# A nanobody against a DUF1508 protein: review of the interface

The surface this nanobody covers is formed by strands, their adjoining loops and part of a helix. It belongs to a DUF1508 domain-containing protein from Alphaproteobacteria and mixes aromatic, polar and acidic side chains. All structures and outcomes here come from computation, and none from experiment.

Target sequence: MKRETANRLCPRLGGMLEVIIERWTNPDGSTDYMWSVWQSGNRIQMSGTYPTSDAAEADAFEFCTETLNGTPDRVSRL

Starting nanobody: QVQLVESGGGLVQAGGSLRLSCAASRRTSSRGSMAWFRQAPGKEREFVAKIYFAGGYTTYGDSVKGRFTISRDKGKNTVYLQMDSLKPEDTAVYYCAAPYMYVGGNPNEMDYYWGQGTQVTVSS

Backbone model:
Amino acid sequence: MKRETANRLCPRLGGMLEVIIERWTNPDGSTDYMWSVWQSGNRIQMSGTYPTSDAAEADAFEFCTETLNGTPDRVSRL
Amino acid sequence: QVQLVESGGGLVQAGGSLRLSCAASRRTSSRGSMAWFRQAPGKEREFVAKIYFAGGYTTYGDSVKGRFTISRDKGKNTVYLQMDSLKPEDTAVYYCAAPYMYVGGNPNEMDYYWGQGTQVTVSS
Repeated sequence: MKRETANRLCPRLGGMLEVIIERWTNPDGSTDYMWSVWQSGNRIQMSGTYPTSDAAEADAFEFCTETLNGTPDRVSRL
Repeated sequence: QVQLVESGGGLVQAGGSLRLSCAASRRTSSRGSMAWFRQAPGKEREFVAKIYFAGGYTTYGDSVKGRFTISRDKGKNTVYLQMDSLKPEDTAVYYCAAPYMYVGGNPNEMDYYWGQGTQVTVSS
């Protein structure tokens, strides 16, 4: 009798959700911030620019909640 | 590839108002931003105001806070600068600028597309 092996759902769909906050420098010397969202090592979204890292992080969390139905497992600031 | 065209400059008396427009030749990214700078004769270009498209955030230079308002039409390629309570020291050429990521440039550095500028002259 063969034991039926359940098809594994792709774990990468439910894998680690990471937010990276990056600082970008403009030619006038001012600084803007961007976020990107990564899942299982793949970038799934990149943002526009924000005036502060807190604003970028808040909107990244909103994106994760509203679009991905999840919260980030890790947040990094570069 | 993106062309920015300013309009709305002119001569106005101190205490007056003007509204500048910056039109882009093609739709800019919803993730981008646009800024106004100005340059008076013999002075360095200075930051005036910036609007961030993703969150609707705005920032202002200290010398114009409370007098100038930056805005845009949602979904349009146009940004506005409403200038109220104008002073002679606001006399300058006003430029709009759009940051972009320069391919092949230094990491985490942007560049600007610039308009040709529009003259604002405030008489006493």

Residues are numbered sequentially along each chain, without an antibody numbering scheme. Each trial makes one binder mutation in the current lead, the best design up to that point.

## The edges of the interface

Trial 1 makes A54E in CDR2, where the binder's alanine rests against target Tyr50. Binding holds steady, per the model, and the lead is unchanged. The glutamate hydrogen-bonds to target Tyr50 and the Gly48 backbone, but also comes near target Asp59. Repulsion between the two acids may cancel the benefit of the new bonds.

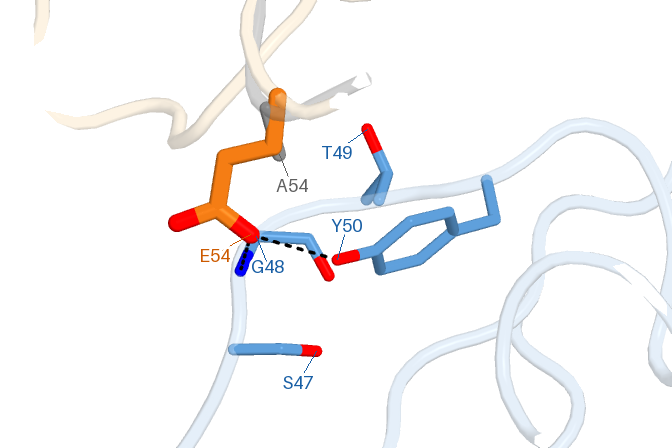
A54E beside target Ser47, Gly48, Thr49 and Tyr50, with the old side chain in gray, the new one in orange and target residues in blue. These views use one predicted model apiece and draw its polar contacts as dashes; the text goes by what most predictions agree on, which may be fewer bonds.

Trial 2 makes D111K in CDR3, reversing the charge of a residue that only grazes target Pro27. With lysine, the complex is predicted to be about as stable as before, and the mutation is set aside. The contact remains marginal, although binder Met101 now reaches target Met46. Neither charge appears to have a partner here.

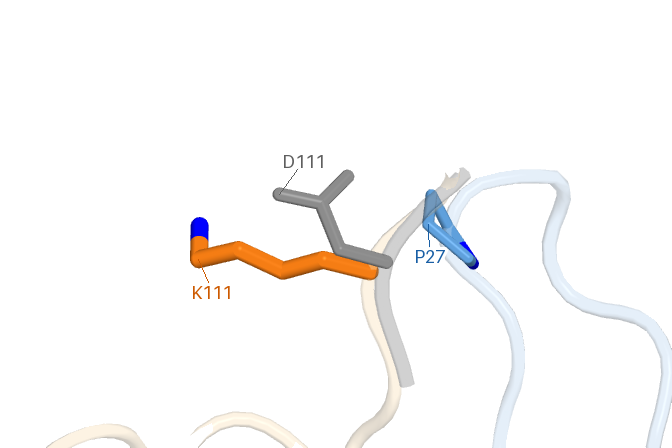
D111K next to target Pro27.

Trial 3 makes G55K at a CDR2 glycine with no consistent target contact. Relative to the current lead, it strengthens the predicted association and is carried forward. The lysine lies along target Asp59 and forms salt bridges with both Asp59 and Glu62. These acids sit about one helical turn apart, which probably lets one long, positive side chain serve both.

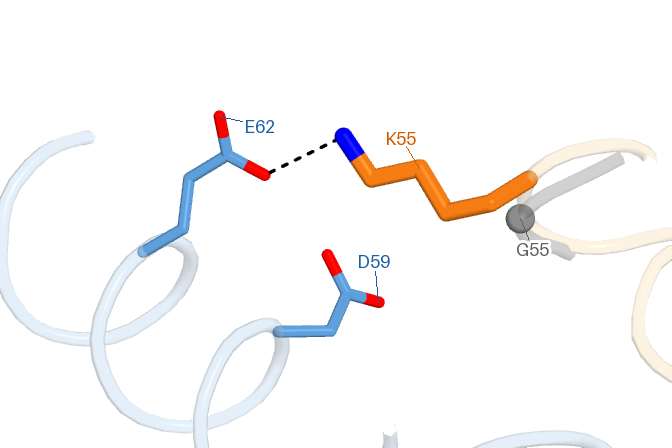
G55K with target Asp59 and Glu62.

Trial 4 makes R31F in CDR1. The arginine lies against target Ser47 and Gly48 and shares a backbone hydrogen bond with Thr49. Recognition of the target is expected to continue essentially unaltered, so the lead keeps arginine. The phenylalanine makes no lasting contact, which suggests that the arginine's contacts contribute little.

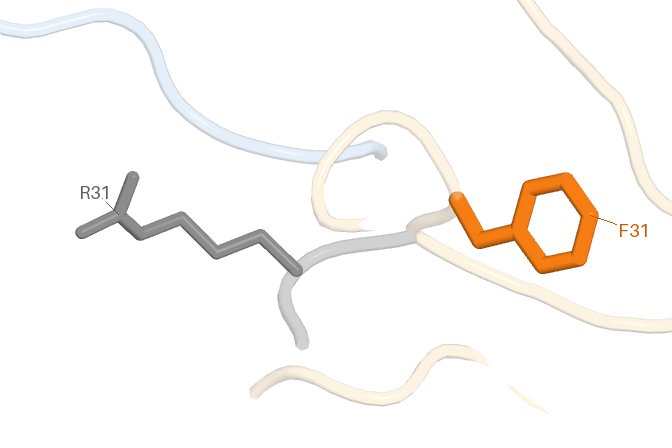
R31F, with the old binder laid onto the new pose and no target residue near enough to draw.

Trial 5 makes D111H, again at the aspartate that skims target Pro27. Modelled binding drops, and the aspartate stays. Histidine touches Pro27 just as lightly, so the contacts do not explain why it fares worse when lysine was tolerated.

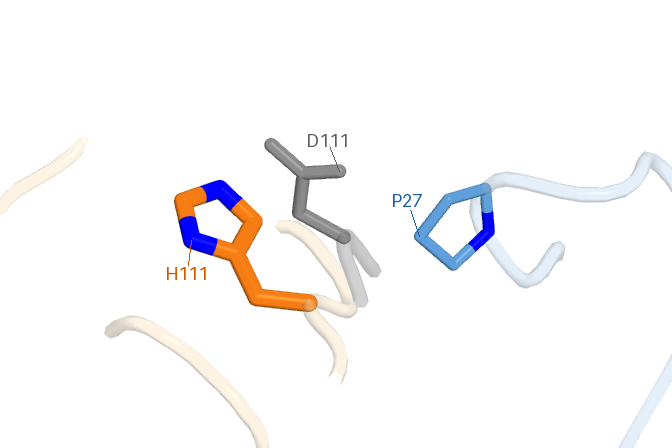
D111H next to target Pro27.

Trial 6 makes K55A, shortening the lysine that pairs with target Asp59 and Glu62. The complex is predicted to be far less stable, and the lysine is retained. Alanine makes no steady contact with the target, and binder Met101 also loses its contact with target Met34. With glycine and alanine both faring worse, the lysine's reach and charge are the likely source of its advantage.

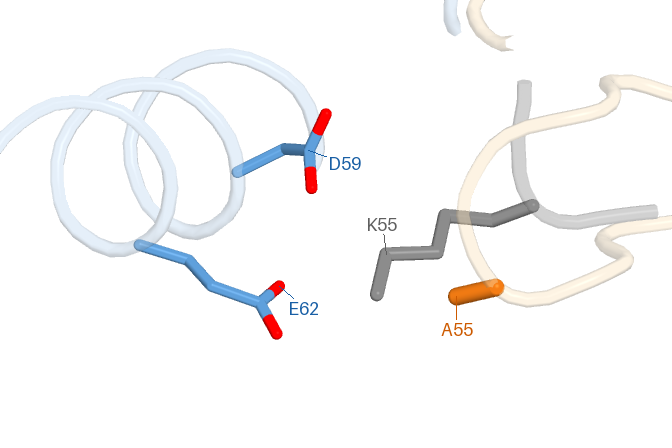
K55A with target Asp59 and Glu62.

## CDR1 and CDR2 along the target's Gly48 to Pro51 loop

Trial 7 makes G32Y in CDR1, where the glycine just brushes target Gly48 and Thr49. The computed association strengthens, and this design becomes the current lead. The tyrosine settles against target Met34 and Thr49, with a backbone hydrogen bond to the latter. Its ring plausibly fills space that glycine left empty.

Neighbouring contacts shift too. Binder Ser33 takes over from Tyr52 in hydrogen-bonding to target Asp32, binder Lys50 bonds to target Ser30, and binder Ala54 meets target Gly48.

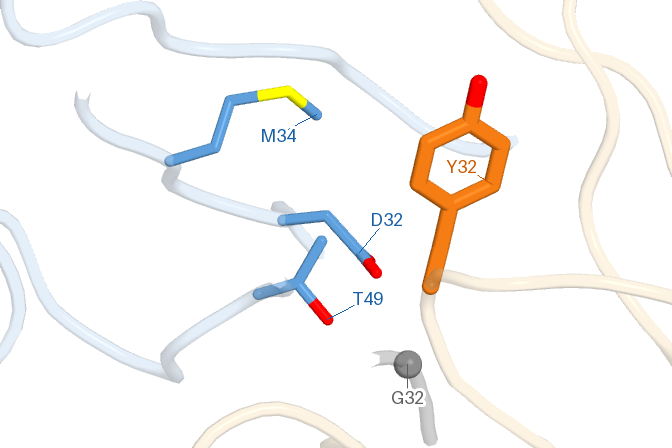
G32Y among target Asp32, Met34 and Thr49.

Trial 8 makes Y52R in CDR2. The tyrosine covers target Asp32, Thr49, Tyr50 and Pro51 and hydrogen-bonds to the Thr31 backbone. Recognition is predicted to deteriorate, so tyrosine stays. Arginine forms a salt bridge with target Asp32 and still touches the loop, but the hydrogen bonds from binder Ser33 and Lys50 go, as does a backbone bond between binder Ala54 and target Thr49. A flat ring probably fits here better than a flexible cation, particularly as binder Lys50 already pairs with that acid.

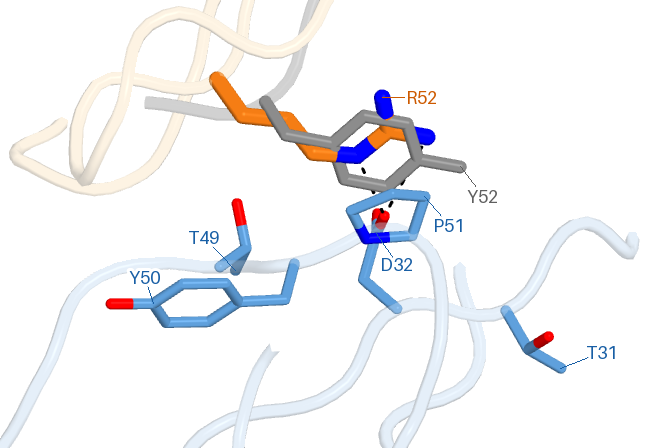
Y52R with target Thr31, Asp32, Thr49, Tyr50 and Pro51.

Trial 9 makes F53W, enlarging a CDR2 ring that has only a glancing contact with target Thr49. Binding falls in the model, and the lead is unchanged. The tryptophan finds no steady contact. Binder Tyr32 loses its backbone bond to target Thr49, and the Ser33 and Lys50 hydrogen bonds disappear, while Tyr52 regains its bond to target Asp32. The extra bulk may unsettle the neighbouring binder loops.

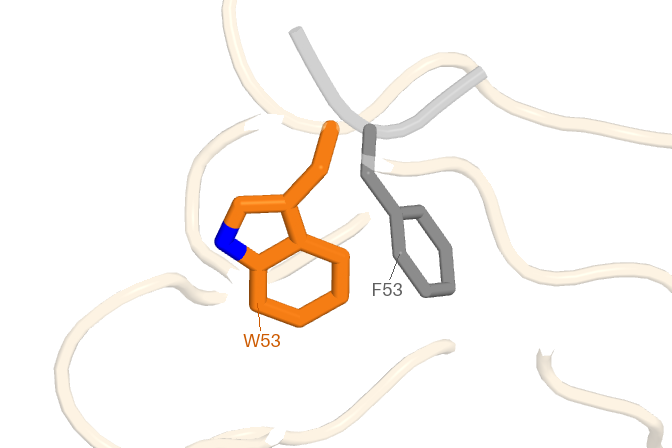
F53W, with no target residue close enough to be shown.

Trial 10 makes Y57L, replacing a CDR2 tyrosine that spans target Tyr50, Pro51 and Ala55. The complex is expected to be less stable with leucine, which is not adopted. Only the Pro51 contact survives, and nearby hydrogen bonds shift as well, including loss of the backbone bond from binder Ala54 to target Thr49. Leucine is hydrophobic but seems too small to span both loop and helix.

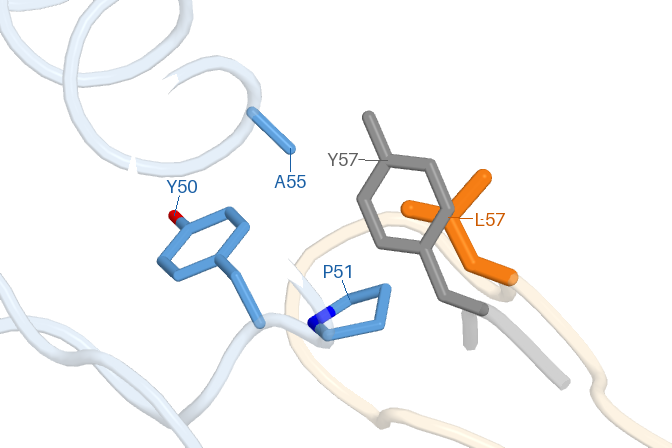
Y57L against target Tyr50, Pro51 and Ala55.

## The methionine and tyrosine contacts of the CDRs

Trial 11 makes M110E in CDR3. The methionine leans on target Trp24, and its backbone hydrogen-bonds to that of Thr25. Relative to the current lead, the mutation greatly weakens the predicted association and is dropped. The model cannot place the variant reliably, so its contacts are unknown. A likely cause is the cost of stripping water from a carboxylate beside the tryptophan ring.

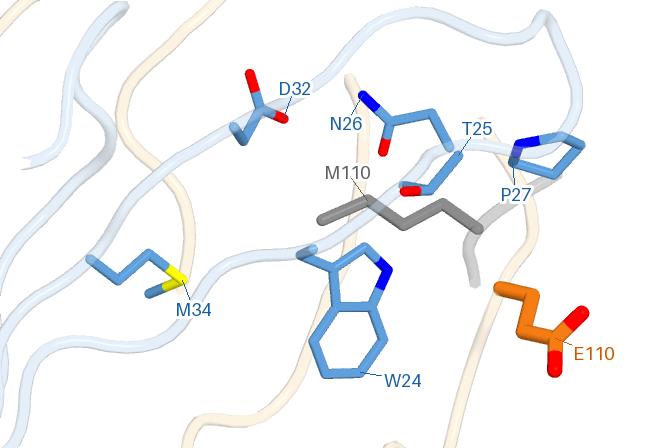
M110E near target Trp24, Thr25, Asn26, Pro27, Asp32 and Met34.

Trial 12 makes Y57V, returning to the tyrosine that lies across target Tyr50, Pro51 and Ala55. Predicted recognition deteriorates sharply, and tyrosine is kept. No dependable binding arrangement emerges. Valine is shorter than leucine and fares worse still, consistent with a need for reach and a broad face.

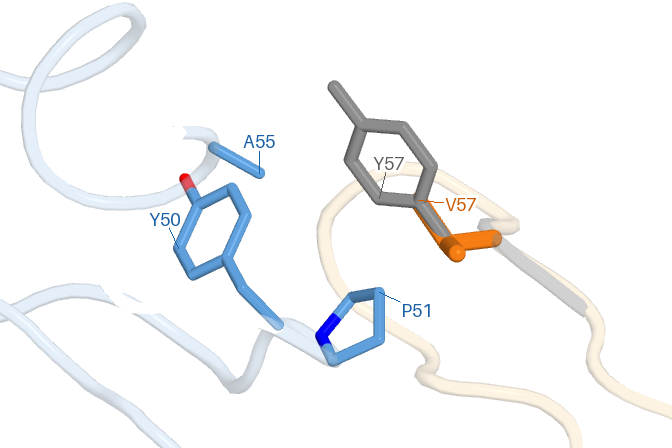
Y57V laid onto the earlier design's pose, with target Tyr50, Pro51 and Ala55.

Trial 13 makes Y112N in CDR3. The tyrosine lies along target Asn26, Pro27 and Asp28 and hydrogen-bonds to Asp28. Binding drops steeply, per the model, leaving the lead as it is. The variant's position on the target is uncertain. Asparagine can donate a hydrogen bond, but probably lacks the length and surface to cover this loop.

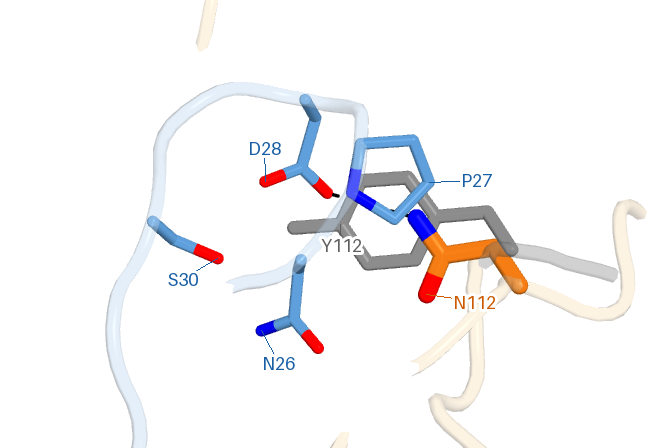
Y112N with target Asn26, Pro27, Asp28 and Ser30.

Trial 14 makes Y32F, removing the hydroxyl from the CDR1 ring that sits against target Met34 and Thr49. The complex is predicted to be more stable, and this becomes the current lead. Phenylalanine keeps those contacts and the backbone bond to Thr49, and adds target Gly48. Binder Tyr52 bonds to target Asp32 again, while the Ser33 and Lys50 hydrogen bonds and the contact of binder Ala54 with target Gly48 lapse. The ring therefore seems to be what helps, and the Ser33 and Lys50 hydrogen bonds look dispensable.

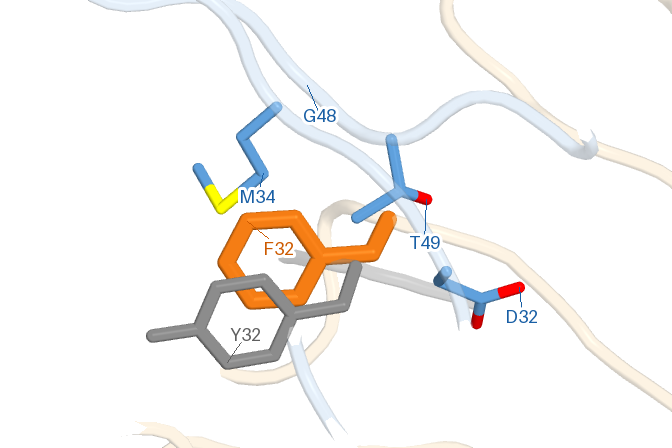
Y32F among target Asp32, Met34, Gly48 and Thr49.

## The target's Arg23 to Asp32 stretch

Trial 15 makes K50A, trimming the CDR2 lysine that forms a salt bridge with target Asp32. The computed association is much weaker than the current lead's, so lysine stays. The model finds no convincing placement for the variant. Alanine presumably leaves the covered acid without a countercharge.

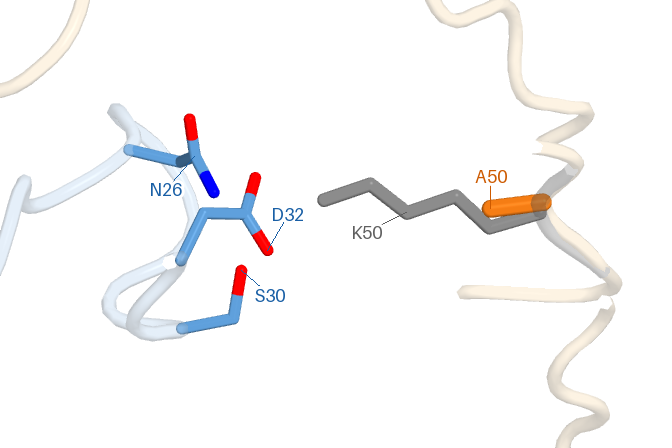
K50A laid onto the earlier design's pose, with target Asn26, Ser30 and Asp32.

Trial 16 makes Y112A at the tyrosine that covers target Asn26 to Asp28 and bonds to Asp28. Recognition is expected to deteriorate severely, and the mutation is discarded. The binding geometry is again unresolved. Alanine removes ring and hydroxyl together, so this trial cannot separate their roles.

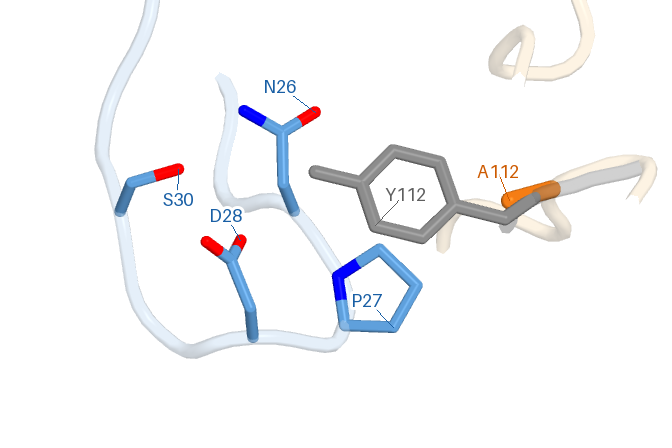
Y112A laid onto the earlier design's pose, with target Asn26, Pro27, Asp28 and Ser30.

Trial 17 makes Y112F, keeping the ring that lies on this target loop but removing the hydroxyl. Modelled binding falls heavily, and the lead keeps tyrosine. No trustworthy complex is obtained. Taken with asparagine and alanine, this suggests that the site needs a hydroxyl held at a ring's length, probably to bond with target Asp28. The same substitution thus has opposite predicted effects at binder positions 32 and 112.

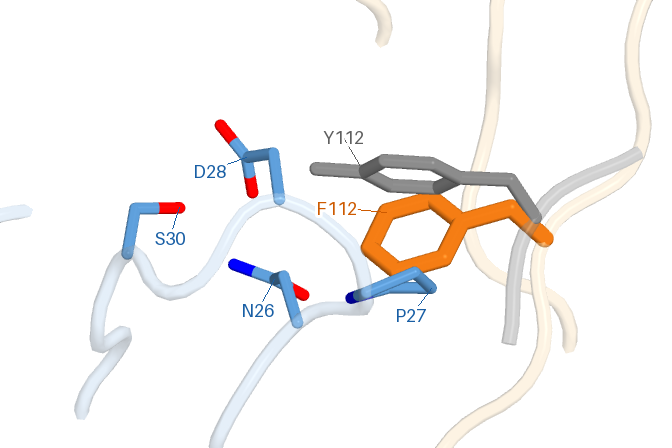
Y112F laid onto the earlier design's pose, with target Asn26, Pro27, Asp28 and Ser30.

Trial 18 makes Y52R again, now in the lead carrying Phe32. Here the tyrosine hydrogen-bonds to target Asp32 as well as covering it and Thr49 to Pro51. The complex is predicted to be far less stable, and tyrosine remains. This time the variant cannot be positioned with confidence. Arginine loses in both backgrounds, supporting the inference that the ring's fit matters more than an added charge.

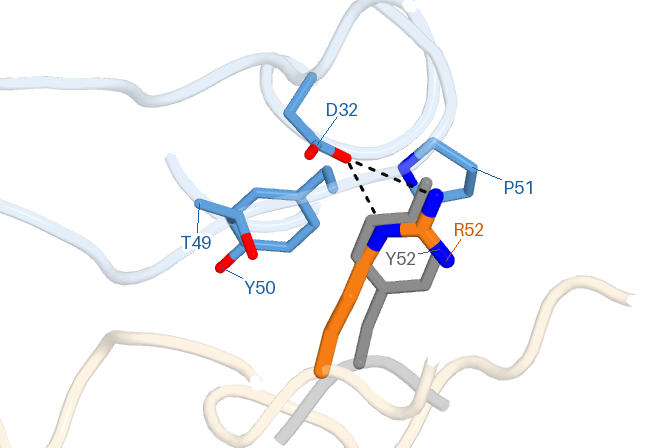
Y52R with target Asp32, Thr49, Tyr50 and Pro51.

Trial 19 makes N108P in CDR3. The asparagine touches target Trp24, hydrogen-bonds to the Arg23 backbone and pairs backbone to backbone with Thr25. The mutation weakens the predicted association and is not kept. Proline only skims Trp24, and binder Met110 also loses its backbone bond to target Thr25. With no amide hydrogen and a constrained backbone, proline probably disrupts the pairing along this strand.

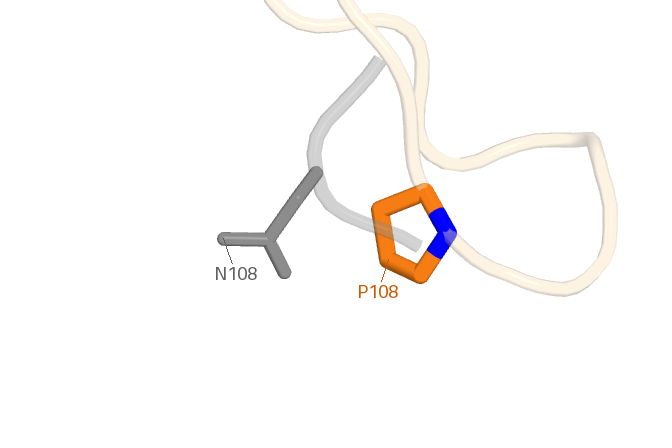
N108P, with the old binder laid onto the new pose and no target residue within drawing distance.

## The assembled interface

The best design comes from trial 14 and differs from the start by G32F/G55K. Its predicted binding is far better than the starting nanobody's, although confidence in the modelled interface is only moderate.

Final nanobody: QVQLVESGGGLVQAGGSLRLSCAASRRTSSRFSMAWFRQAPGKEREFVAKIYFAKGYTTYGDSVKGRFTISRDKGKNTVYLQMDSLKPEDTAVYYCAAPYMYVGGNPNEMDYYWGQGTQVTVSS

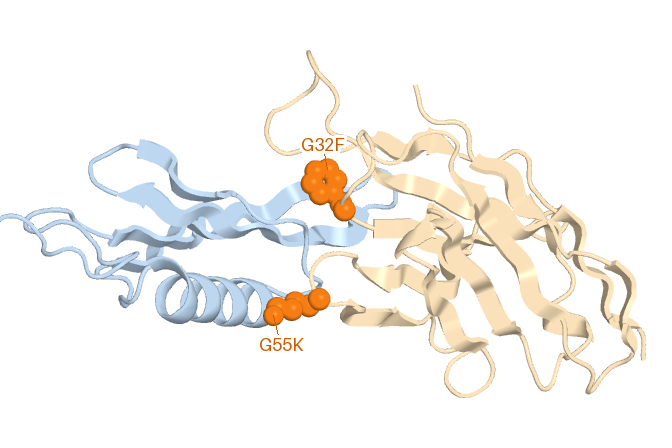
The whole final complex, with the target in pale blue, the binder in pale orange and the side chains that differ from the start as orange spheres.

The predictions favor positive charge opposite the target's acids at two places: binder Lys50 at target Asp32, and binder Lys55 at target Asp59 and Glu62. They favor rings along the target's Gly48 to Pro51 loop, with phenylalanine at binder position 32 also reaching target Met34, and tyrosines at positions 52 and 57. In CDR3, they favor Tyr112 with its hydroxyl for target Asp28, the nonpolar Met110 against target Trp24, and Asn108 with a backbone free to pair with target Thr25. Binder Phe37 and Met101 also touch the target but remain untested.

The predictions argue against shortening either lysine, shrinking Tyr57 or replacing Tyr112, even with phenylalanine. They also disfavor arginine at binder position 52, tryptophan at 53, proline at 108, glutamate at 110 and histidine at 111. Binder positions 31, 54 and 111 each tolerate one tested substitution, but none offers a predicted gain.